# Designing a nanobody against a Mesorhizobium LysR family regulator

The target is a LysR family transcriptional regulator from an unclassified Mesorhizobium.

Target sequence: MDYLPLNAIRAFEATARHLSFSAAGEELHVTHPAISHQIRRLEEWLGVALFQRDARKVRLTEAGLILQASASAALTELGATCRRIRRNAAQASLSVGCIPSIASRWLVPRLSDFTARHPEIAIGWLTPRPKIGSMTTTTS

Starting nanobody, numbered sequentially rather than by an antibody scheme: QVQLQESGGGLVQPGGSLRLSCAASGTSSKLLRLGWYRQAPGKERELVASILENGGAFYAESVEGRFTISRDNVKNTLYLQMNSLKPEDTAMYYCRDFLYDSWGQGTQVTVSS

Modelled complex:
């Protein structure tokens, strides 16, 4: 399998979610030119445009809509998995005094959530900025 | 897997209205990743409208202002309200799931005097 340009996909996903290059740059802590460069490279790699060139505002192409659906789902799932791994490692390092109750109360519900985890169908979600090393909780 | 079933097509006079429905079922159905396409005879399928992840909507220029996409998460159904219909809107209309690349069977819309 050829490699997937994950950094470019991450830049695209944030830009598509905000419909703003500047807002995506703020979220990812990079400049607008860096975002634009990553997206241009992704478009070259795919062979198609992901944003419409003549729009006064940022608009996705059909390819952009397709990729946004997949990229958002994949990145959300990976983020949730990474956060669970980090929480399990933190619990292991504190294991001497807390294992019986923490393992039963924390681990079991999260395993159930993982197997039942399906898309958030929240209409009116505000797009949150992800935090490094943690899952951002939204209230919308 | 998502299973998609369109309905609501029919014959209508120019200037009329129709509302299409796309019922989604399956273990992974998500209305955030659905869109409406159409295909006129002898032409390629074209994207008409889609729900965006942030809750907004995307419309092709040819239908903007006349068509409205919406969803009902309780019924797991995507709608396309089509107003001010024109003969060039005559086509088979399809619902598509962008995530699993699944298509419905289509529903025919015919606009003629």
């Amino acid at each position: 399998m050829d490699y997937l340009p994950l950094n470019a996909i991450r830049a695209f996903e944030a830009t598509a979610r905000h419909l703003s290059f500047s807002a995506a740059g703020e979220e990812l802590h990079v400049t607008h030119p860096a975002i634009s460069h990553q997206i241009r490279r992704l478009e070259e790699w795919l062979g198609v445009a992901l944003f419409q060139r003549d729009a006064r505002k940022v608009r996705l192409t059909e390819a952009g809509l397709i990729l946004q659906a997949s990229a958002s789902a994949a990145l959300t799932e990976l983020g949730a998995t990474c956060r669970r791994i980090r929480r399990n490692a933190a619990q292991a390092s504190l294991s001497v005094g807390c294992i019986p109750s923490i393992a039963s109360r924390w681990l079991v519900p999260r395993l159930s959530d993982f197997t039942a985890r399906h898309p958030e169908i929240a209409i009116g979600w505000l797009t949150p900025r992800p935090k490094i090393g943690s899952m951002t909780t939204t209230t919308s | 897997q998502v299973q998609l079933q369109e309905s609501g097509g029919g014959l209508v006079q120019p200037g009329g209205s129709l509302r299409l429905s796309c019922a989604a079922s399956g273990t992974s159905s998500k209305l955030l990743r659905l869109g409406w396409y159409r295909q006129a005879p002898g032409k390629e399928r074209e994207l008409v409208a889609s729900i965006l992840e942030n809750g907004g909507a995307f419309y092709a220029e040819s239908v903007e202002g006349r068509f409205t996409i919406s969803r009902d998460n309780v019924k797991n159904t995507l709608y396309l309200q089509m107003n001010s219909l024109k003969p060039e809107d005559t086509a088979m209309y399809y619902c598509r799931d962008f995530l699993y690349d699944s298509w419905g069977q289509g529903t025919q819309v015919t606009v003629s005097s």

All structures and binding changes described here are computed predictions, untested by experiment.

## The CDR1 loop

Q: What does L32K do in CDR1 of the starting nanobody?

A: It is disfavored by the calculation. Neither the leucine nor the lysine version can be placed reliably on the target, so contacts cannot explain the difference. The starting sequence remains the template, the best design so far, on which each new one is built.

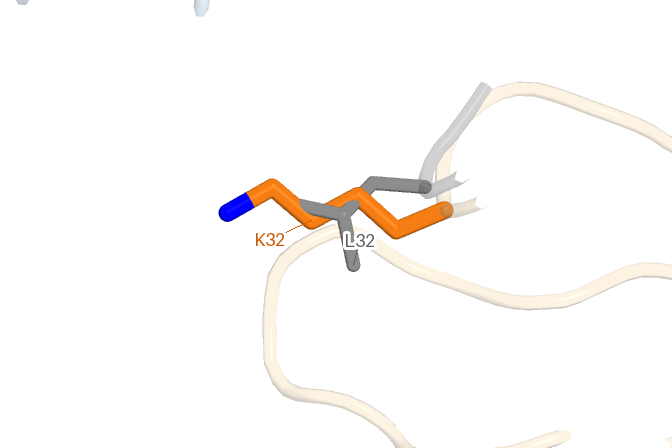
L32K, with the old binder laid onto the new pose and no target residue near enough to draw; close-ups show old side chains in gray, new ones in orange and target residues in blue. These views use one predicted model apiece and draw its polar contacts as dashes; the text follows the consensus of the predictions, so the two can differ.

Q: What about R33V at the neighboring position?

A: Predicted affinity increases. With Arg33 the nanobody has no well-defined binding position, whereas Val33 rests against Leu65, Gln68 and Ala69 on a target helix. This largely nonpolar patch probably suits a compact hydrophobic side chain better than a long, charged one. R33V joins the template.

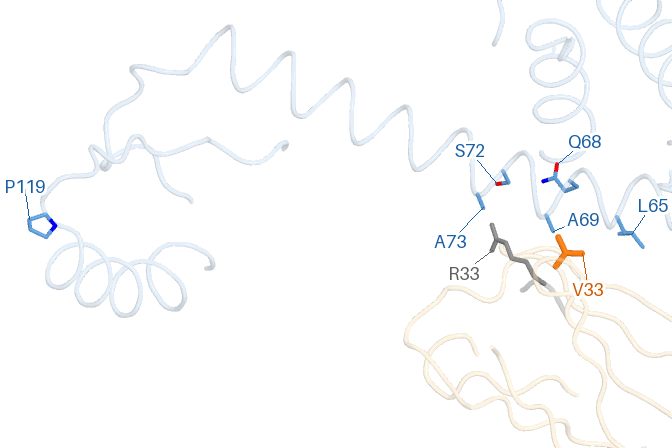
R33V with target residues including Leu65, Gln68, Ala69, Ser72 and Ala73.

Q: How does S28T, earlier in CDR1, compare?

A: Predicted affinity is essentially unchanged. Neither serine nor threonine makes lasting contact with the target. A salt bridge appears between binder Lys30 and target Glu77 without evident benefit, and the template keeps Ser28.

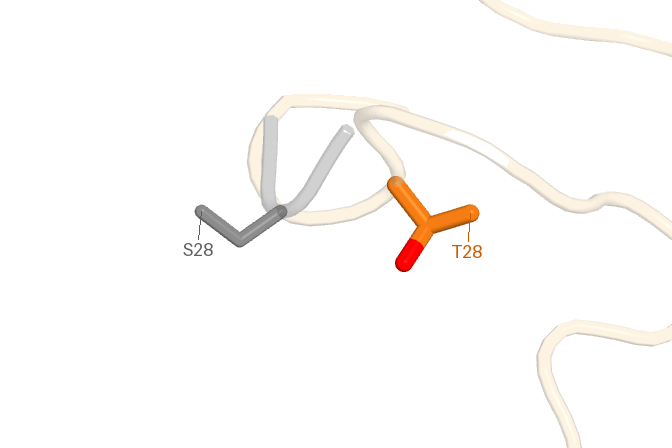
S28T, with the old binder laid onto the new pose and no target residue in drawing range.

## The CDR3 loop

Q: What follows from F98I in CDR3?

A: The substitution is predicted to destabilize the complex. Phe98 lies against target Leu65 and Ile66, but the smaller isoleucine reaches only Ile66. The binder also shifts: its Leu52 meets target Ala69, while its Leu32 leaves Ser72 and its Val33 leaves Leu65 and Gln68. The broad aromatic ring may help seat CDR1 as well as covering its own patch, and Phe98 stays.

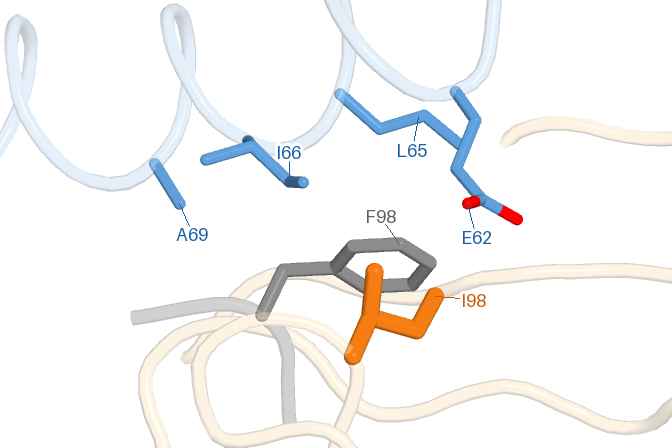
F98I beside target Glu62, Leu65, Ile66 and Ala69.

Q: How does the design with R96S+L99Q in the same loop fare?

A: It is strongly disfavored by the calculation. In the template, Arg96 forms a salt bridge with target Glu62, and Leu99 covers target Ala69, Ser70 and Ala73. With serine and glutamine in their places, no dependable binding arrangement emerges. Losing the charge pair, the hydrophobic cover or both could be responsible, and neither substitution is kept.

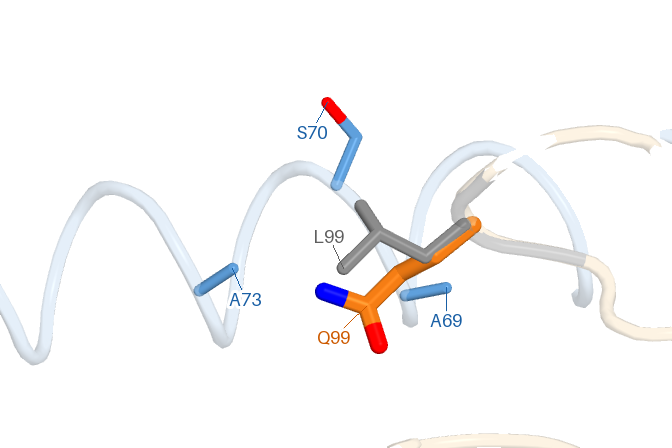
L99Q, with the variant laid onto the earlier design's pose, near target Ala69, Ser70 and Ala73.

## CDR2 and CDR1

Q: What is the effect of Y59K in CDR2?

A: The calculation finds little difference. Binder residue 59 hydrogen-bonds to target Arg59 through its own backbone, which lysine can do just as tyrosine does. Binder Val33 loses touch with target Gln68 at no apparent cost. The template retains Tyr59.

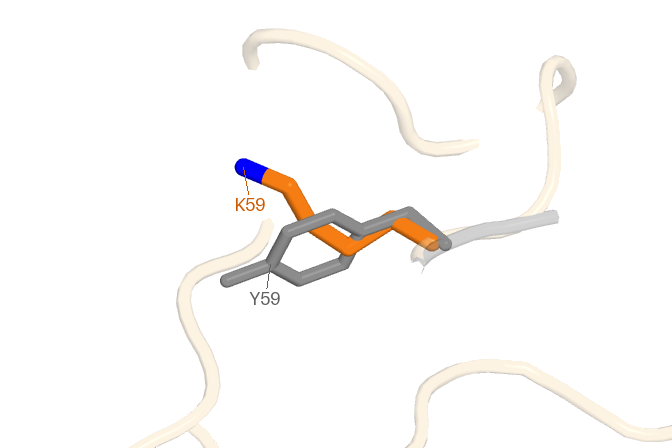
Y59K, with no target residue close enough to be drawn.

Q: What happens when L32P+G56N changes CDR1 and CDR2 together?

A: Predicted affinity increases greatly. Pro32 keeps leucine's contacts with target Ser72 and Ala73 and adds Ala69. Where Gly56 only grazes target Leu19, Asn56 packs against it and hydrogen-bonds to the backbone of target Arg17. Binder Leu52 also settles against Arg17.

Proline may stiffen CDR1 against the small helix residues, while the asparagine amide may anchor CDR2, but this design cannot divide the credit. Both substitutions enter the template.

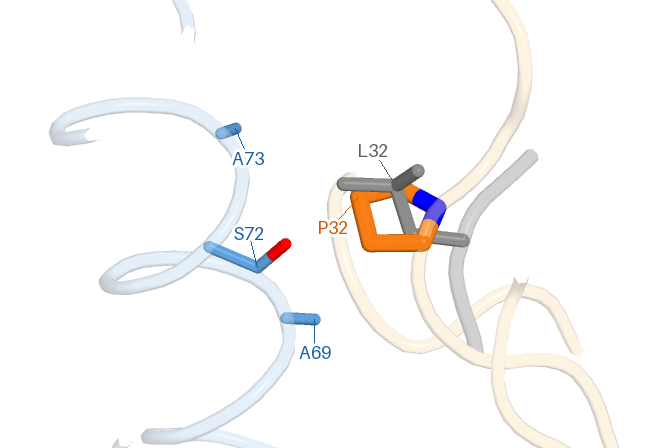
L32P beside target Ala69, Ser72 and Ala73.

Q: What does F58H do in CDR2?

A: Predicted affinity stays about level. Phe58 touches target Arg59, Leu60 and Leu65, while the smaller, more polar histidine ring touches Leu19 and Arg59. Elsewhere, binder Tyr37 gains a hydrogen bond to target Glu62. The gains and losses may cancel, and the template is unchanged.

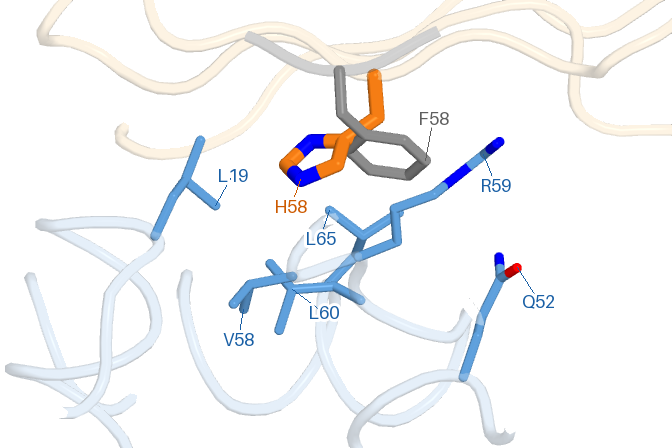
F58H with target residues including Leu19, Arg59, Leu60 and Leu65.

Q: And F58Q at the same position?

A: This substitution is predicted to stabilize the complex. Gln58 gives up the ring's contact with target Leu65, but stays against Arg59 and Leu60 and adds a hydrogen bond to the Leu60 backbone. Since histidine brings no gain, the benefit probably comes from a flexible amide reaching that backbone, rather than from polarity alone. F58Q is carried forward.

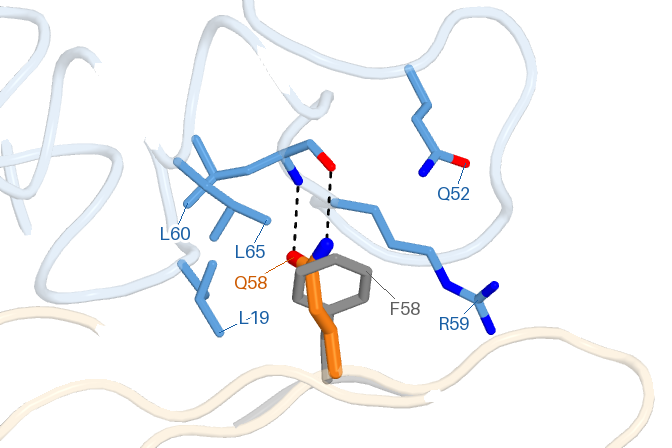
F58Q among target Leu19, Gln52, Arg59, Leu60 and Leu65.

Q: How does the template respond to V33R, which restores the starting residue in CDR1?

A: Predicted affinity decreases sharply. Arg33 still touches target Leu65 and hydrogen-bonds to Gln68, but lacks valine's packing against Ala69. Binder Leu99 gains contact with target Ser70, while binder Asn54 loses its hydrogen bond to the target Arg17 backbone. The new contacts apparently cannot repay the cost of putting a bulky, charged group on this patch. Val33 stays.

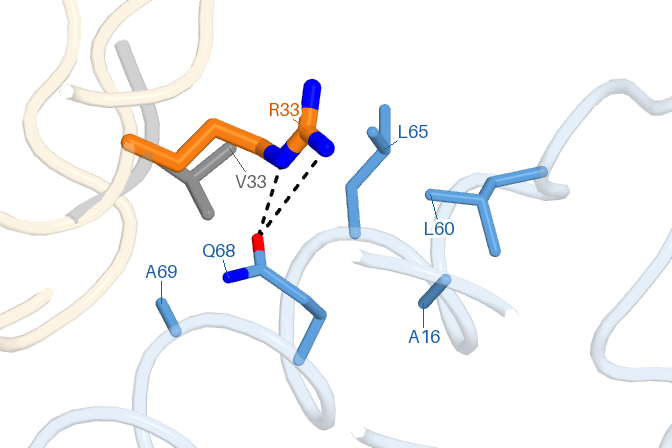
V33R among target Ala16, Leu60, Leu65, Gln68 and Ala69.

Q: What comes of S50Y in CDR2?

A: The calculation disfavors it. Ser50 touches target Leu65, and tyrosine extends to Leu60 as well. However, binder Gln58 loses both its packing and its backbone hydrogen bond with Leu60, and picks up target Leu19. The large ring seems to displace a more useful neighbor, so the template keeps serine.

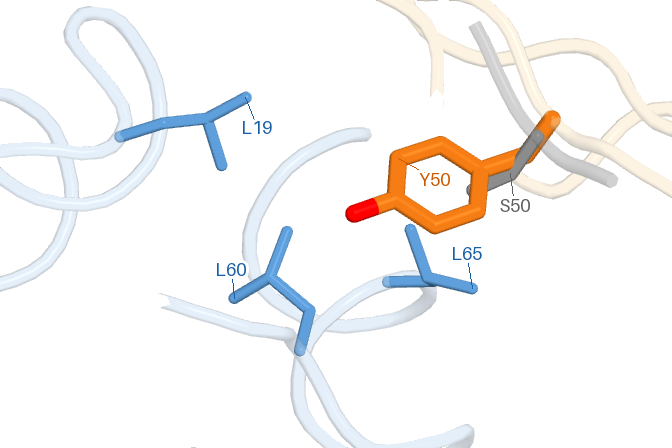
S50Y beside target Leu19, Leu60 and Leu65.

Q: What does S28T+K30P do in CDR1?

A: The pair is roughly neutral in the calculation. Neither position engages the target consistently before or after the change, which may explain why even proline is tolerated. The pair is not adopted.

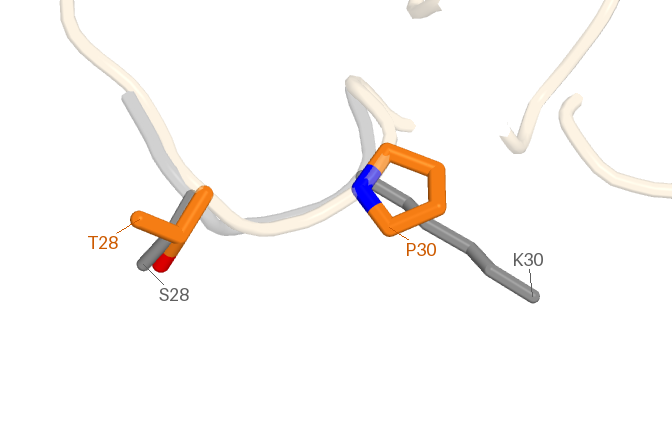
S28T+K30P, with no target residue near enough to show.

## Across the three loops

Q: How does V33Y+R96Y, placing tyrosines in CDR1 and CDR3, compare?

A: It is predicted to destabilize the complex severely. Tyr33 lies on target Ala69 and Ser72, abandoning valine's contacts with Leu65 and Gln68. Tyr96 loses arginine's salt bridge to target Glu62 and finds no stable partner. Binder Pro32 also leaves target Ala69, although binder Tyr37 and Leu52 gain contacts with Glu62 and Gln68, respectively. Added bulk at 33 and lost charge at 96 are both plausible causes, and the template stands.

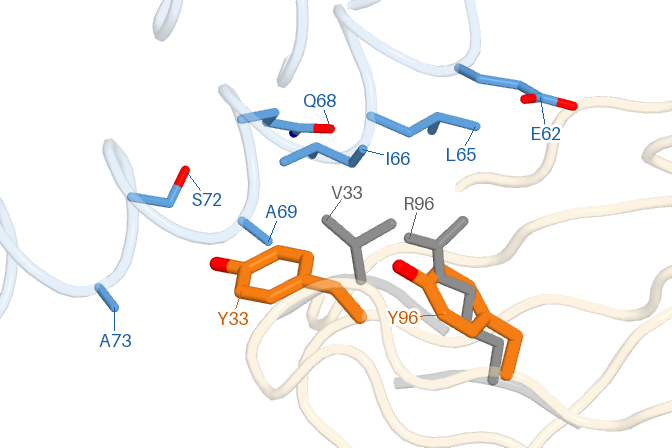
V33Y+R96Y with target residues including Glu62, Leu65, Gln68, Ala69 and Ser72.

Q: What happens with Y59M in CDR2?

A: Predicted affinity hardly moves. The backbone hydrogen bond from binder Tyr59 to target Arg59 gives way to a glancing contact with methionine. Together with the lysine result, this suggests that the side chain here matters little. Tyr59 remains.

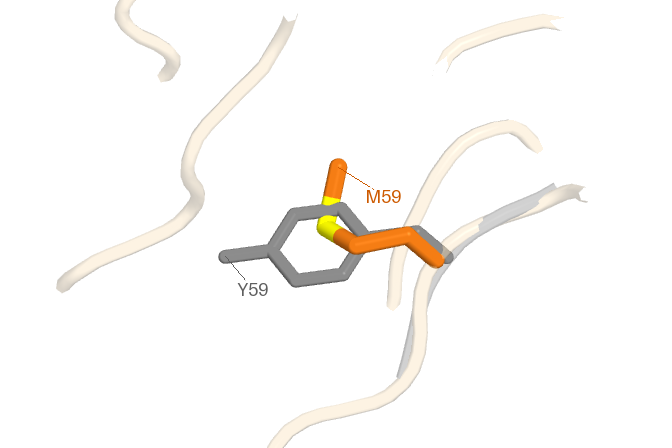
Y59M, with no target residue within drawing distance.

Q: What is the effect of F98L in CDR3?

A: Predicted affinity decreases. Leucine holds on to target Leu65 but loses Ile66, the reverse of what isoleucine does. Hydrophobic character alone seems insufficient, since neither branched side chain spans these residues as the ring does. The template keeps Phe98.

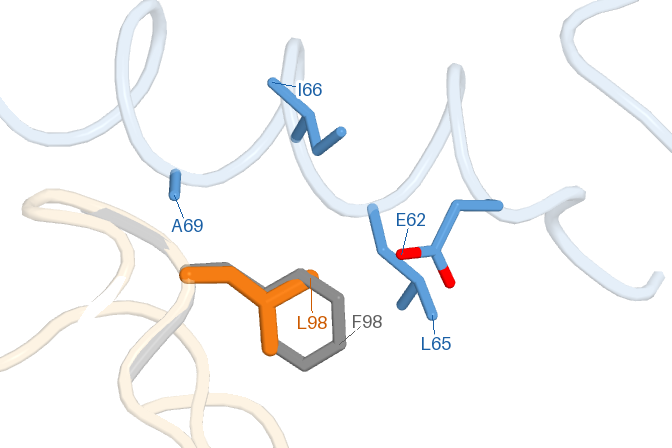
F98L beside target Glu62, Leu65, Ile66 and Ala69.

Q: How does V33L in CDR1 fare?

A: This design is disfavored by the calculation. Leucine touches target Leu65, Gln68 and Ala69 just as valine does, so its own contacts do not explain the result. Binder Ser50 loses target Leu65 while binder Leu52 gains Gln68, hinting that the extra bulk disturbs the surrounding fit. Val33 is retained.

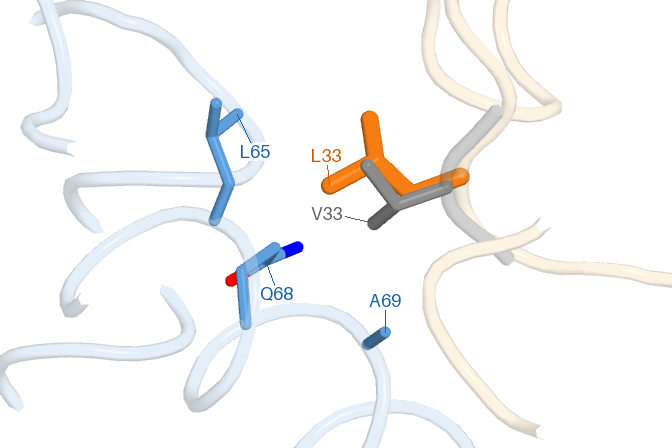
V33L beside target Leu65, Gln68 and Ala69.

Q: What does F98I in CDR3 do now that the template includes Pro32, Asn56 and Gln58?

A: A large decrease in predicted affinity follows. Isoleucine again keeps target Ile66 and loses Leu65. Binder Pro32 also parts from target Ala69 and binder Val33 from Gln68, while binder Leu52 trades Arg17 for Gln68. These wider changes support the idea that Phe98, which stays, helps position the other loops.

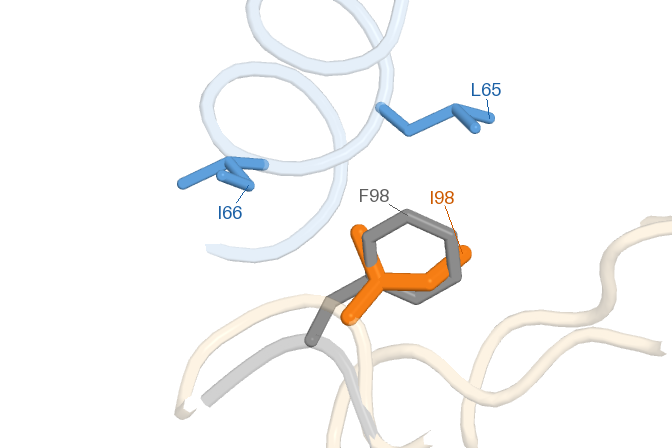
F98I, with the old binder laid onto the new pose, near target Leu65 and Ile66.

Q: What about P32L, which returns the starting leucine to CDR1?

A: The reversal is predicted to destabilize the complex. In this template Pro32 rests on target Ala69 and Ser72, whereas Leu32 makes no persistent contact. Proline therefore contributes in its own right, perhaps by shaping the loop, though the separate value of Asn56 remains unknown. Pro32 stays.

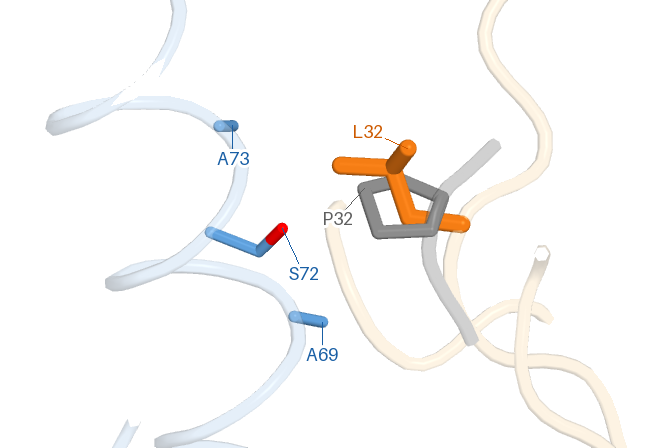
P32L beside target Ala69, Ser72 and Ala73.

## The whole interface

The best design overall carries L32P+R33V+G56N+F58Q. The calculation strongly favors it over the starting nanobody and models its interface with confidence.

Final sequence: QVQLQESGGGLVQPGGSLRLSCAASGTSSKLPVLGWYRQAPGKERELVASILENGNAQYAESVEGRFTISRDNVKNTLYLQMNSLKPEDTAMYYCRDFLYDSWGQGTQVTVSS

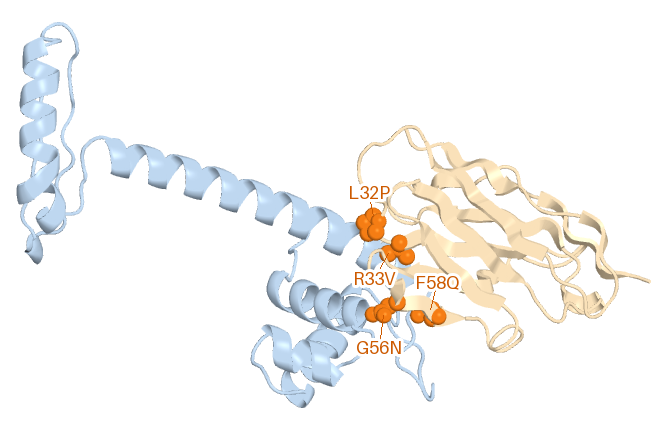
The final complex, with the target in pale blue, the binder in pale orange and the side chains that differ from the start as orange spheres.

Along the target helix from Glu62 to Ala73, the predictions favor closely fitted nonpolar side chains on the binder. They prefer proline at 32 against Ala69 and Ser72, compact valine at 33 against Leu65, Gln68 and Ala69, and phenylalanine at 98 across Leu65 and Ile66. Binder Leu99 covers Ala69 and Ala73, and binder Arg96 pairs with Glu62. Both look worth keeping, although neither is tested alone.

In CDR2, the predictions favor amides that reach the target's backbone: Gln58 bonds to Leu60, while Asn54 and Asn56 bond to Arg17. A small serine at binder position 50 appears to leave room for Gln58. The model also places binder Leu52 against target Arg17 and gives framework Glu64 salt bridges to target Lys57 and Arg59, though neither binder residue is varied.

Binder positions 28, 30 and 59 tolerate the substitutions tried. The calculations argue against larger or charged residues at 33, leucine at 32, a bulky ring at 50 and branched aliphatic replacements for Phe98.